# Nanobody substitutions at the surface of a hydrogenase maturation protease

The target is a bacterial hydrogenase maturation protease, a type of enzyme that trims a hydrogenase subunit during its assembly. The site consists of a helical face, a short neighboring helical segment and the adjoining loops. The binder is a 116-residue nanobody (VHH). Every structure and every statement about binding here comes from computational prediction, not experiment.

Target sequence: MVRISVIGIGNDARGDDAVGLEVVRRLPHDMPQGVTVQEICGEGLSLLDRWQGADAVIVIDASYSGAAPGSIHRLEPLTQPIPQALYLCSTHAFGVGEAIELARALQQLPSHLVVYGIEGMQFDHGSELSADVRRAVPDVLQQVQRDITAFRMPDQGTVAEDDQLNRIEVEG

Starting nanobody: EVQLVESGGGQVETGGSLRLSCQASGSTFSIRLVAWFRQRPGKEREFVATITSEDGRTTYGSSVKGRFTISRDNAKSTVYLQMNSLKPEDTAVYYCYALLKGGTSWGQGTQVTVSS

Residues are numbered sequentially along each chain, not by an antibody scheme. All substitutions are in the nanobody. Each mutant is built from and compared with the reference, the best design up to that point.

## CDR1, CDR3 and the target helix

The first mutant carries R32L in CDR1, where the arginine forms a salt bridge with target E98. The result is a predicted loss, and the mutant cannot be placed reliably on the target. Leucine has no charge to pair with the glutamate, which probably accounts for the decline.

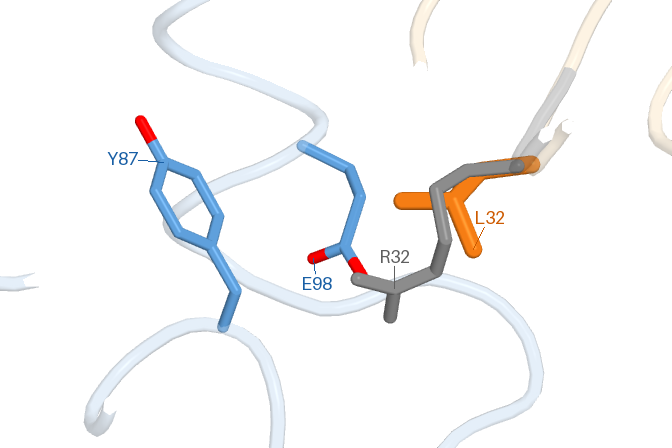
R32L beside target Y87 and E98, with the old side chain in gray, the new one in orange and target residues in blue. Only one of the repeated predictions is pictured each time, with dashes for its possible hydrogen bonds; the description keeps to bonds found in a majority of the models.

The next mutant combines R57T, Y97A and L99S. In CDR2, R57 rests against target E43 and forms a salt bridge with it. In CDR3, Y97 lies on target L102 and A105, and L99 on target E98 and E101. A large predicted loss follows, with no dependable binding geometry. Smaller side chains plausibly leave the helix poorly covered, although the three effects cannot be separated.

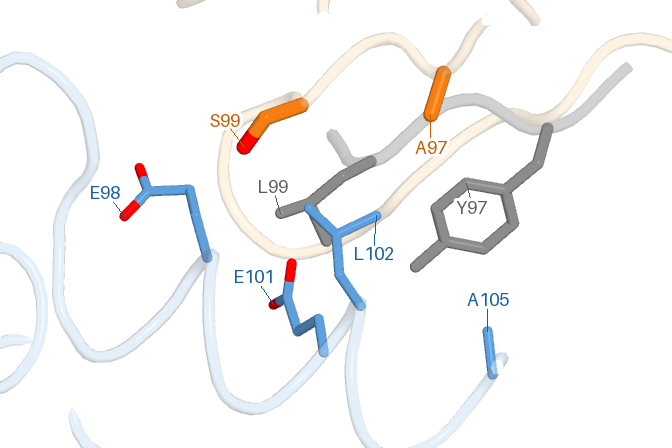
L99S and Y97A with target E98, E101, L102 and A105.

E54L changes a CDR2 residue with no persistent target contact, and L99F replaces the leucine against target E98 and E101. Together they give a large predicted loss and an uncertain placement. A rigid ring may fit poorly where leucine meets the glutamate side chains, but E54L could also contribute.

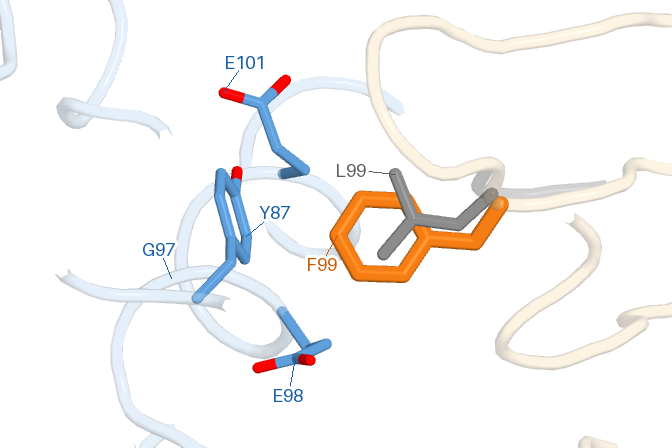
L99F, overlaid on the reference pose, near target Y87, G97, E98 and E101.

L33I alters the CDR1 leucine that touches target F94 and E98. This single substitution produces a predicted loss, and the complex is no longer well defined. Isoleucine matches leucine in size and hydrophobicity but branches closer to the backbone, so side-chain shape appears to matter here.

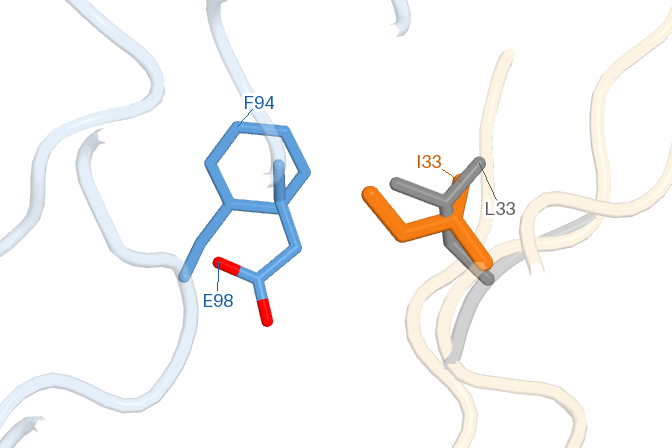
L33I, overlaid on the reference pose, with target F94 and E98.

Y97H and L99F together change the CDR3 pair covering target L102, A105, E98 and E101. The predicted loss is large, and no trustworthy pose emerges. Histidine is smaller than tyrosine and probably a poorer cover for a nonpolar patch. L99F has now appeared in two large losses, though never alone.

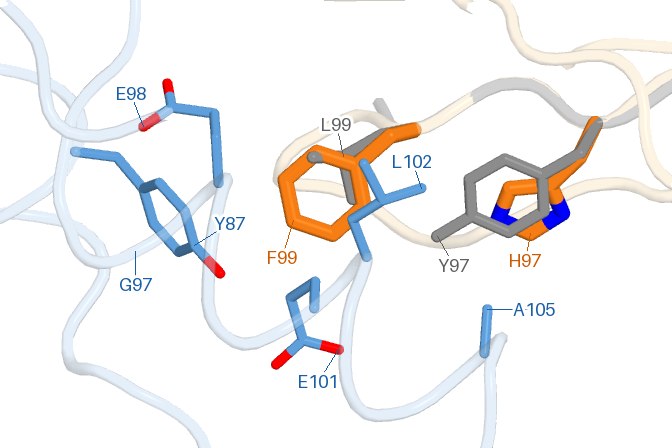
L99F and Y97H, overlaid on the reference pose, near target Y87, G97, E98, E101, L102 and A105.

Another mutant pairs L33V, at the contact with target F94 and E98, with E54R, a charge reversal at a position lacking a stable contact. It shows a large predicted loss and no settled orientation. Valine shares the early branch of isoleucine and is shorter, so it may fill the space poorly. The share due to E54R is unknown.

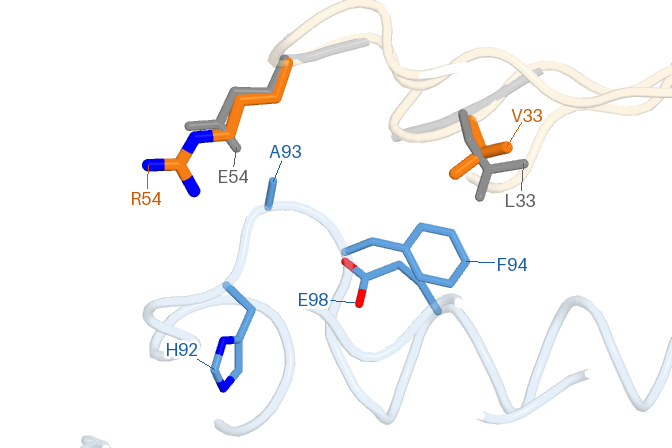
L33V and E54R, overlaid on the reference pose, with target H92, A93, F94 and E98.

## The salt bridges and their surroundings

R57F replaces the partner of target E43, while Y97S replaces the ring over target L102 and A105. The outcome is a predicted loss, with contacts too uncertain to assign. Either the missing charge or the reduced cover on the helix could be responsible.

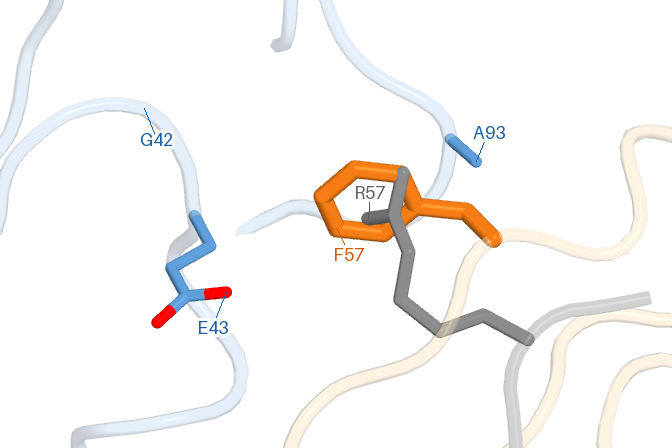
R57F near target G42, E43 and A93.

R32A cuts the side chain that pairs with target E98 down to a methyl group. This brings a predicted loss and leaves the placement unresolved. Both a small and a larger uncharged replacement fall short, which suggests that the arginine's charge and reach are what count.

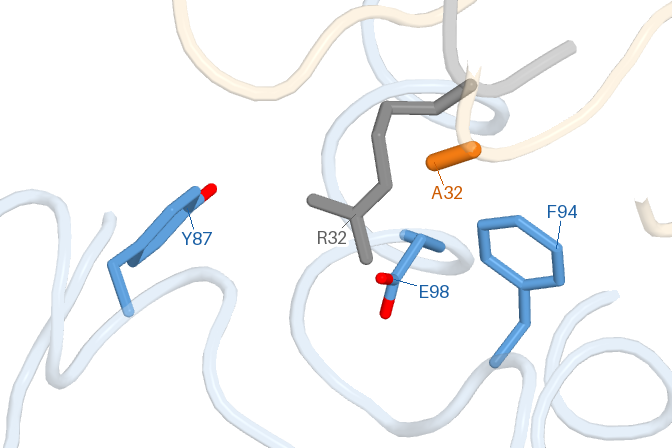
R32A with target Y87, F94 and E98.

R32L is next combined with K101D and T104K in CDR3. In the reference, R32 pairs with target E98, K101 only grazes target Q84, and T104 makes no lasting contact. The mutant suffers a large predicted loss and has no reliable pose. Since R32L alone costs less, the CDR3 charge changes probably add to the effect, though their individual roles are unknown.

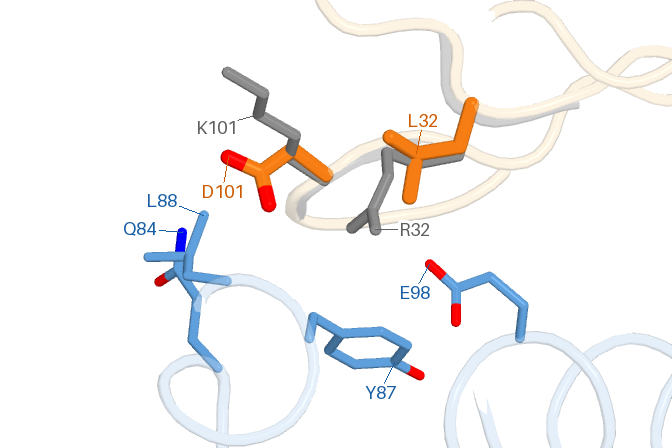
R32L and K101D, overlaid on the reference pose, near target Q84, Y87, L88 and E98.

R57A removes the side chain that lies against target E43 and pairs with its charge. Predicted binding is essentially unchanged. A57 makes no consistent contact, while nanobody R32 gains one with target Y87. The E43 salt bridge thus appears dispensable, perhaps because water competes for it. This points toward the CDR3 substitutions in the earlier mutants containing R57T or R57F, although those two replacements are not tested alone.

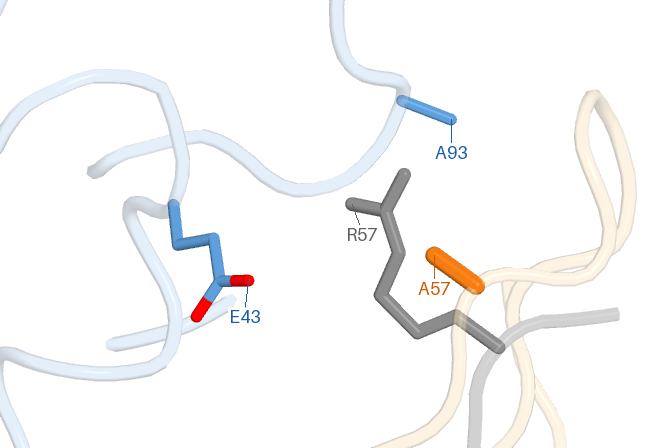
R57A with target E43 and A93.

L33Y changes the leucine against target F94 and E98, and D55S changes a CDR2 residue that brushes target A93. A large predicted loss results, without a credible docked arrangement. Tyrosine may be too bulky for a space that suits leucine, but D55S cannot be excluded as a cause.

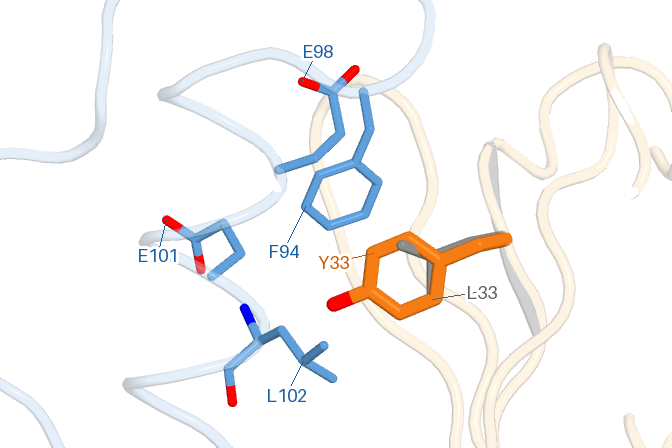
L33Y, overlaid on the reference pose, with target F94, E98, E101 and L102.

L33I, R57Q and T59S alter the contacts with target F94 and E98, target E43 and target L45, respectively. The combination gives a predicted loss and an ill-defined complex. L33I alone causes a similar decline, so it may be a sufficient explanation.

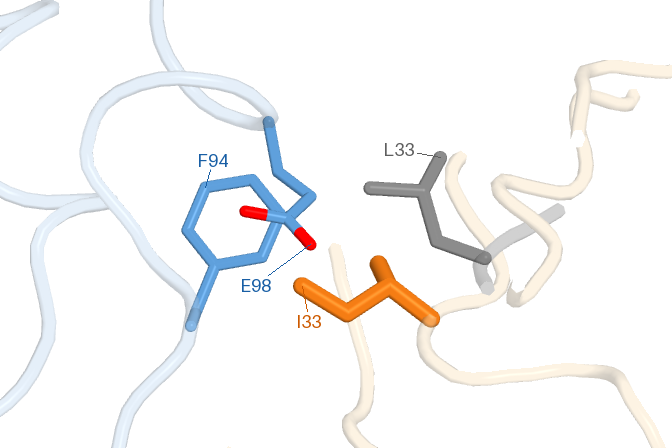
L33I between target F94 and E98.

## CDR3 and the rim of the site

K101N replaces the CDR3 lysine that lightly touches target Q84. It yields a predicted gain, and this mutant becomes the reference. N101 has the same marginal contact with Q84, so the contacts do not explain the improvement. A shorter, neutral side chain may simply suit the loop better.

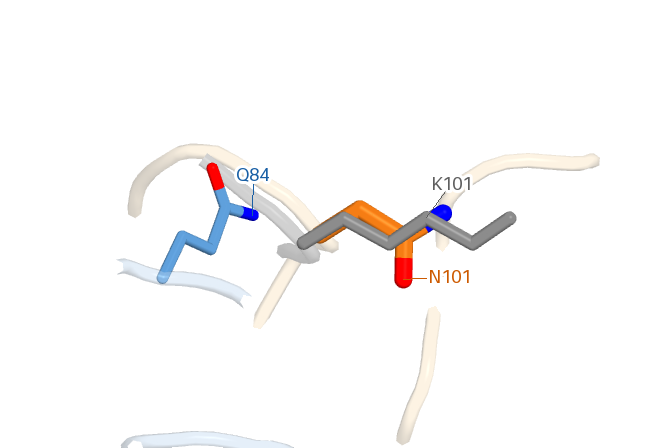
K101N beside target Q84.

With N101 in place, Y97I and L99K change the residues over target L102 and A105 and target E98 and E101. The predicted loss is large, and the nanobody's position becomes uncertain. Lysine might seem a natural partner for two glutamates, yet any such attraction is not enough in this combination. Close nonpolar packing by the original pair may matter more.

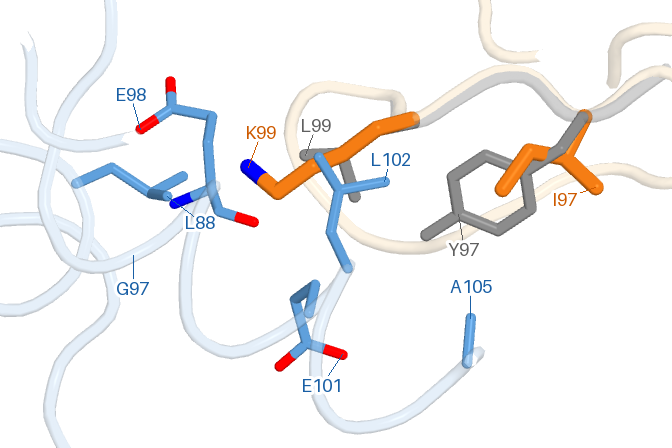
L99K and Y97I, overlaid on the reference pose, near target L88, G97, E98, E101, L102 and A105.

## CDR2 and the adjoining framework

T28I changes a CDR1 residue without a steady contact, and T59M changes the CDR2 threonine resting on target L45. The pair produces a predicted gain and is carried into the reference. I28 still has no regular partner, M59 keeps the contact with target L45, and nanobody framework residue R45 gains a hydrogen bond to the backbone of target A105. Flexible, nonpolar methionine plausibly suits a leucine surface better than threonine does, but neither substitution is isolated.

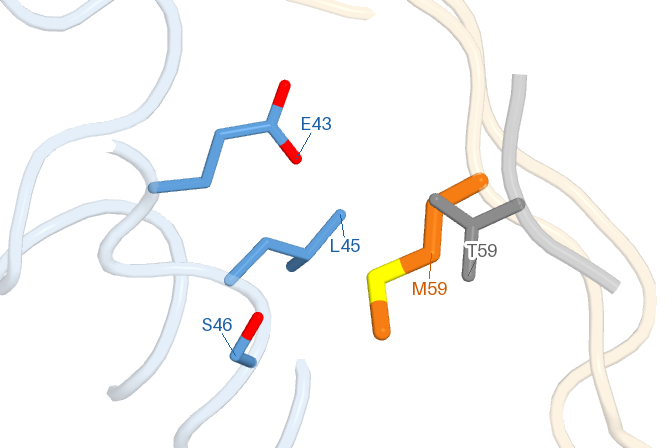
T59M with target E43, L45 and S46.

V34I, T52A and R57S are introduced together. In the current reference, V34 in CDR1 has no stable target contact, T52 in CDR2 touches target A93 and F94, and R57 touches target A93 and pairs with target E43. A predicted gain makes this mutant the new reference. I34 remains without a contact, while A52 and S57 both lie against target F94. Smaller side chains may let CDR2 settle around that ring, though an indirect effect of V34I is possible. As with R57A, the E43 salt bridge appears unnecessary.

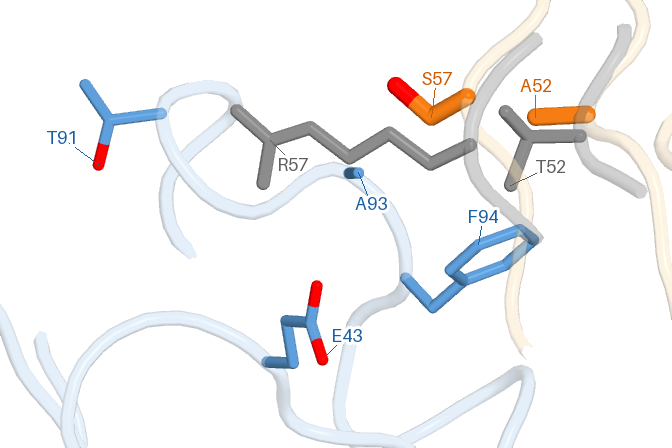
R57S and T52A with target E43, T91, A93 and F94.

T58D changes a CDR2 residue that skims target F94, and Y97T replaces the tyrosine on target L102 and A105. The mutant shows a large predicted loss. D58 still only skims F94, T97 scarcely reaches L102, and the nanobody shifts. Its T104 now meets target A105 and its W106 meets target L106, but its F37 and R45 lose their contacts with target A105, and its F47 leaves target L106. The tyrosine probably helps hold the framework in register on the helix, although the new charge at position 58 may also contribute.

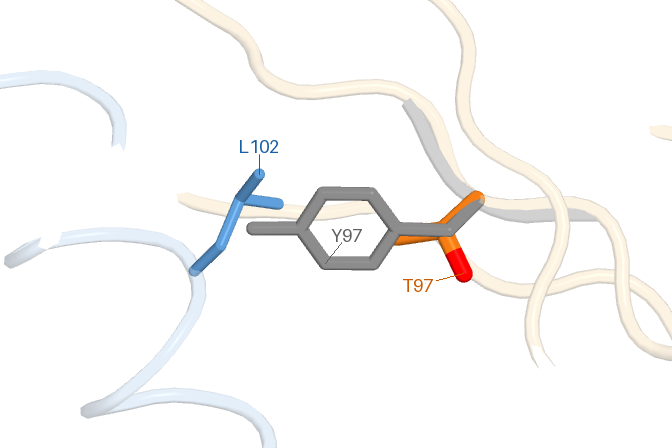
Y97T near target L102, with the reference nanobody overlaid on the new pose.

## The assembled interface

The best design carries T28I, V34I, T52A, R57S, T59M and K101N. It represents a large predicted gain over the starting nanobody, and its interface is modelled with moderate confidence.

Final nanobody: EVQLVESGGGQVETGGSLRLSCQASGSIFSIRLIAWFRQRPGKEREFVATIASEDGSTMYGSSVKGRFTISRDNAKSTVYLQMNSLKPEDTAVYYCYALLNGGTSWGQGTQVTVSS

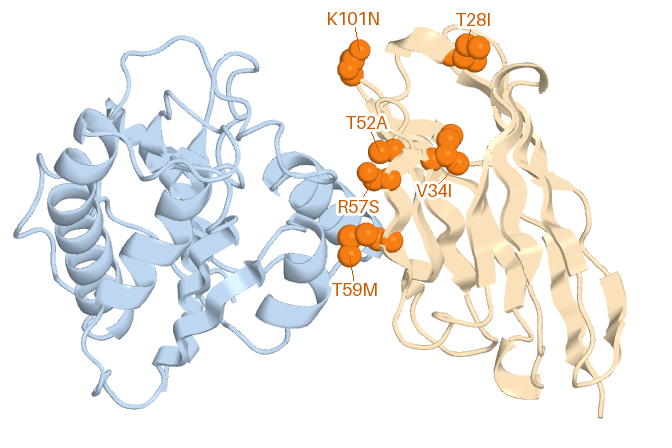
The final complex, with the target in pale blue, the nanobody in pale orange and the side chains that differ from the start as orange spheres.

The predictions favor broad aromatic cover of the nonpolar patch formed by target L102, A105 and L106. Nanobody F37, F47, Y97 and W106 supply it, and nanobody R45 adds a hydrogen bond to the target backbone. Around target E98, they favor arginine at nanobody position 32, which also touches target Y87, and leucines at positions 33 and 99. On the CDR2 side, small residues (T50, A52 and S57) surround target F94, while the longer, nonpolar M59 spans target L45 and F94. At the rim, neutral asparagine is preferred to lysine at nanobody position 101, and a positive partner for target E43 appears optional.

The predictions argue against removing the charge of R32 or changing the shape of L33, even to isoleucine. Every mutant that replaces Y97 or L99 also shows a predicted loss. Those substitutions always come with others, so the case for keeping both residues is consistent but less direct.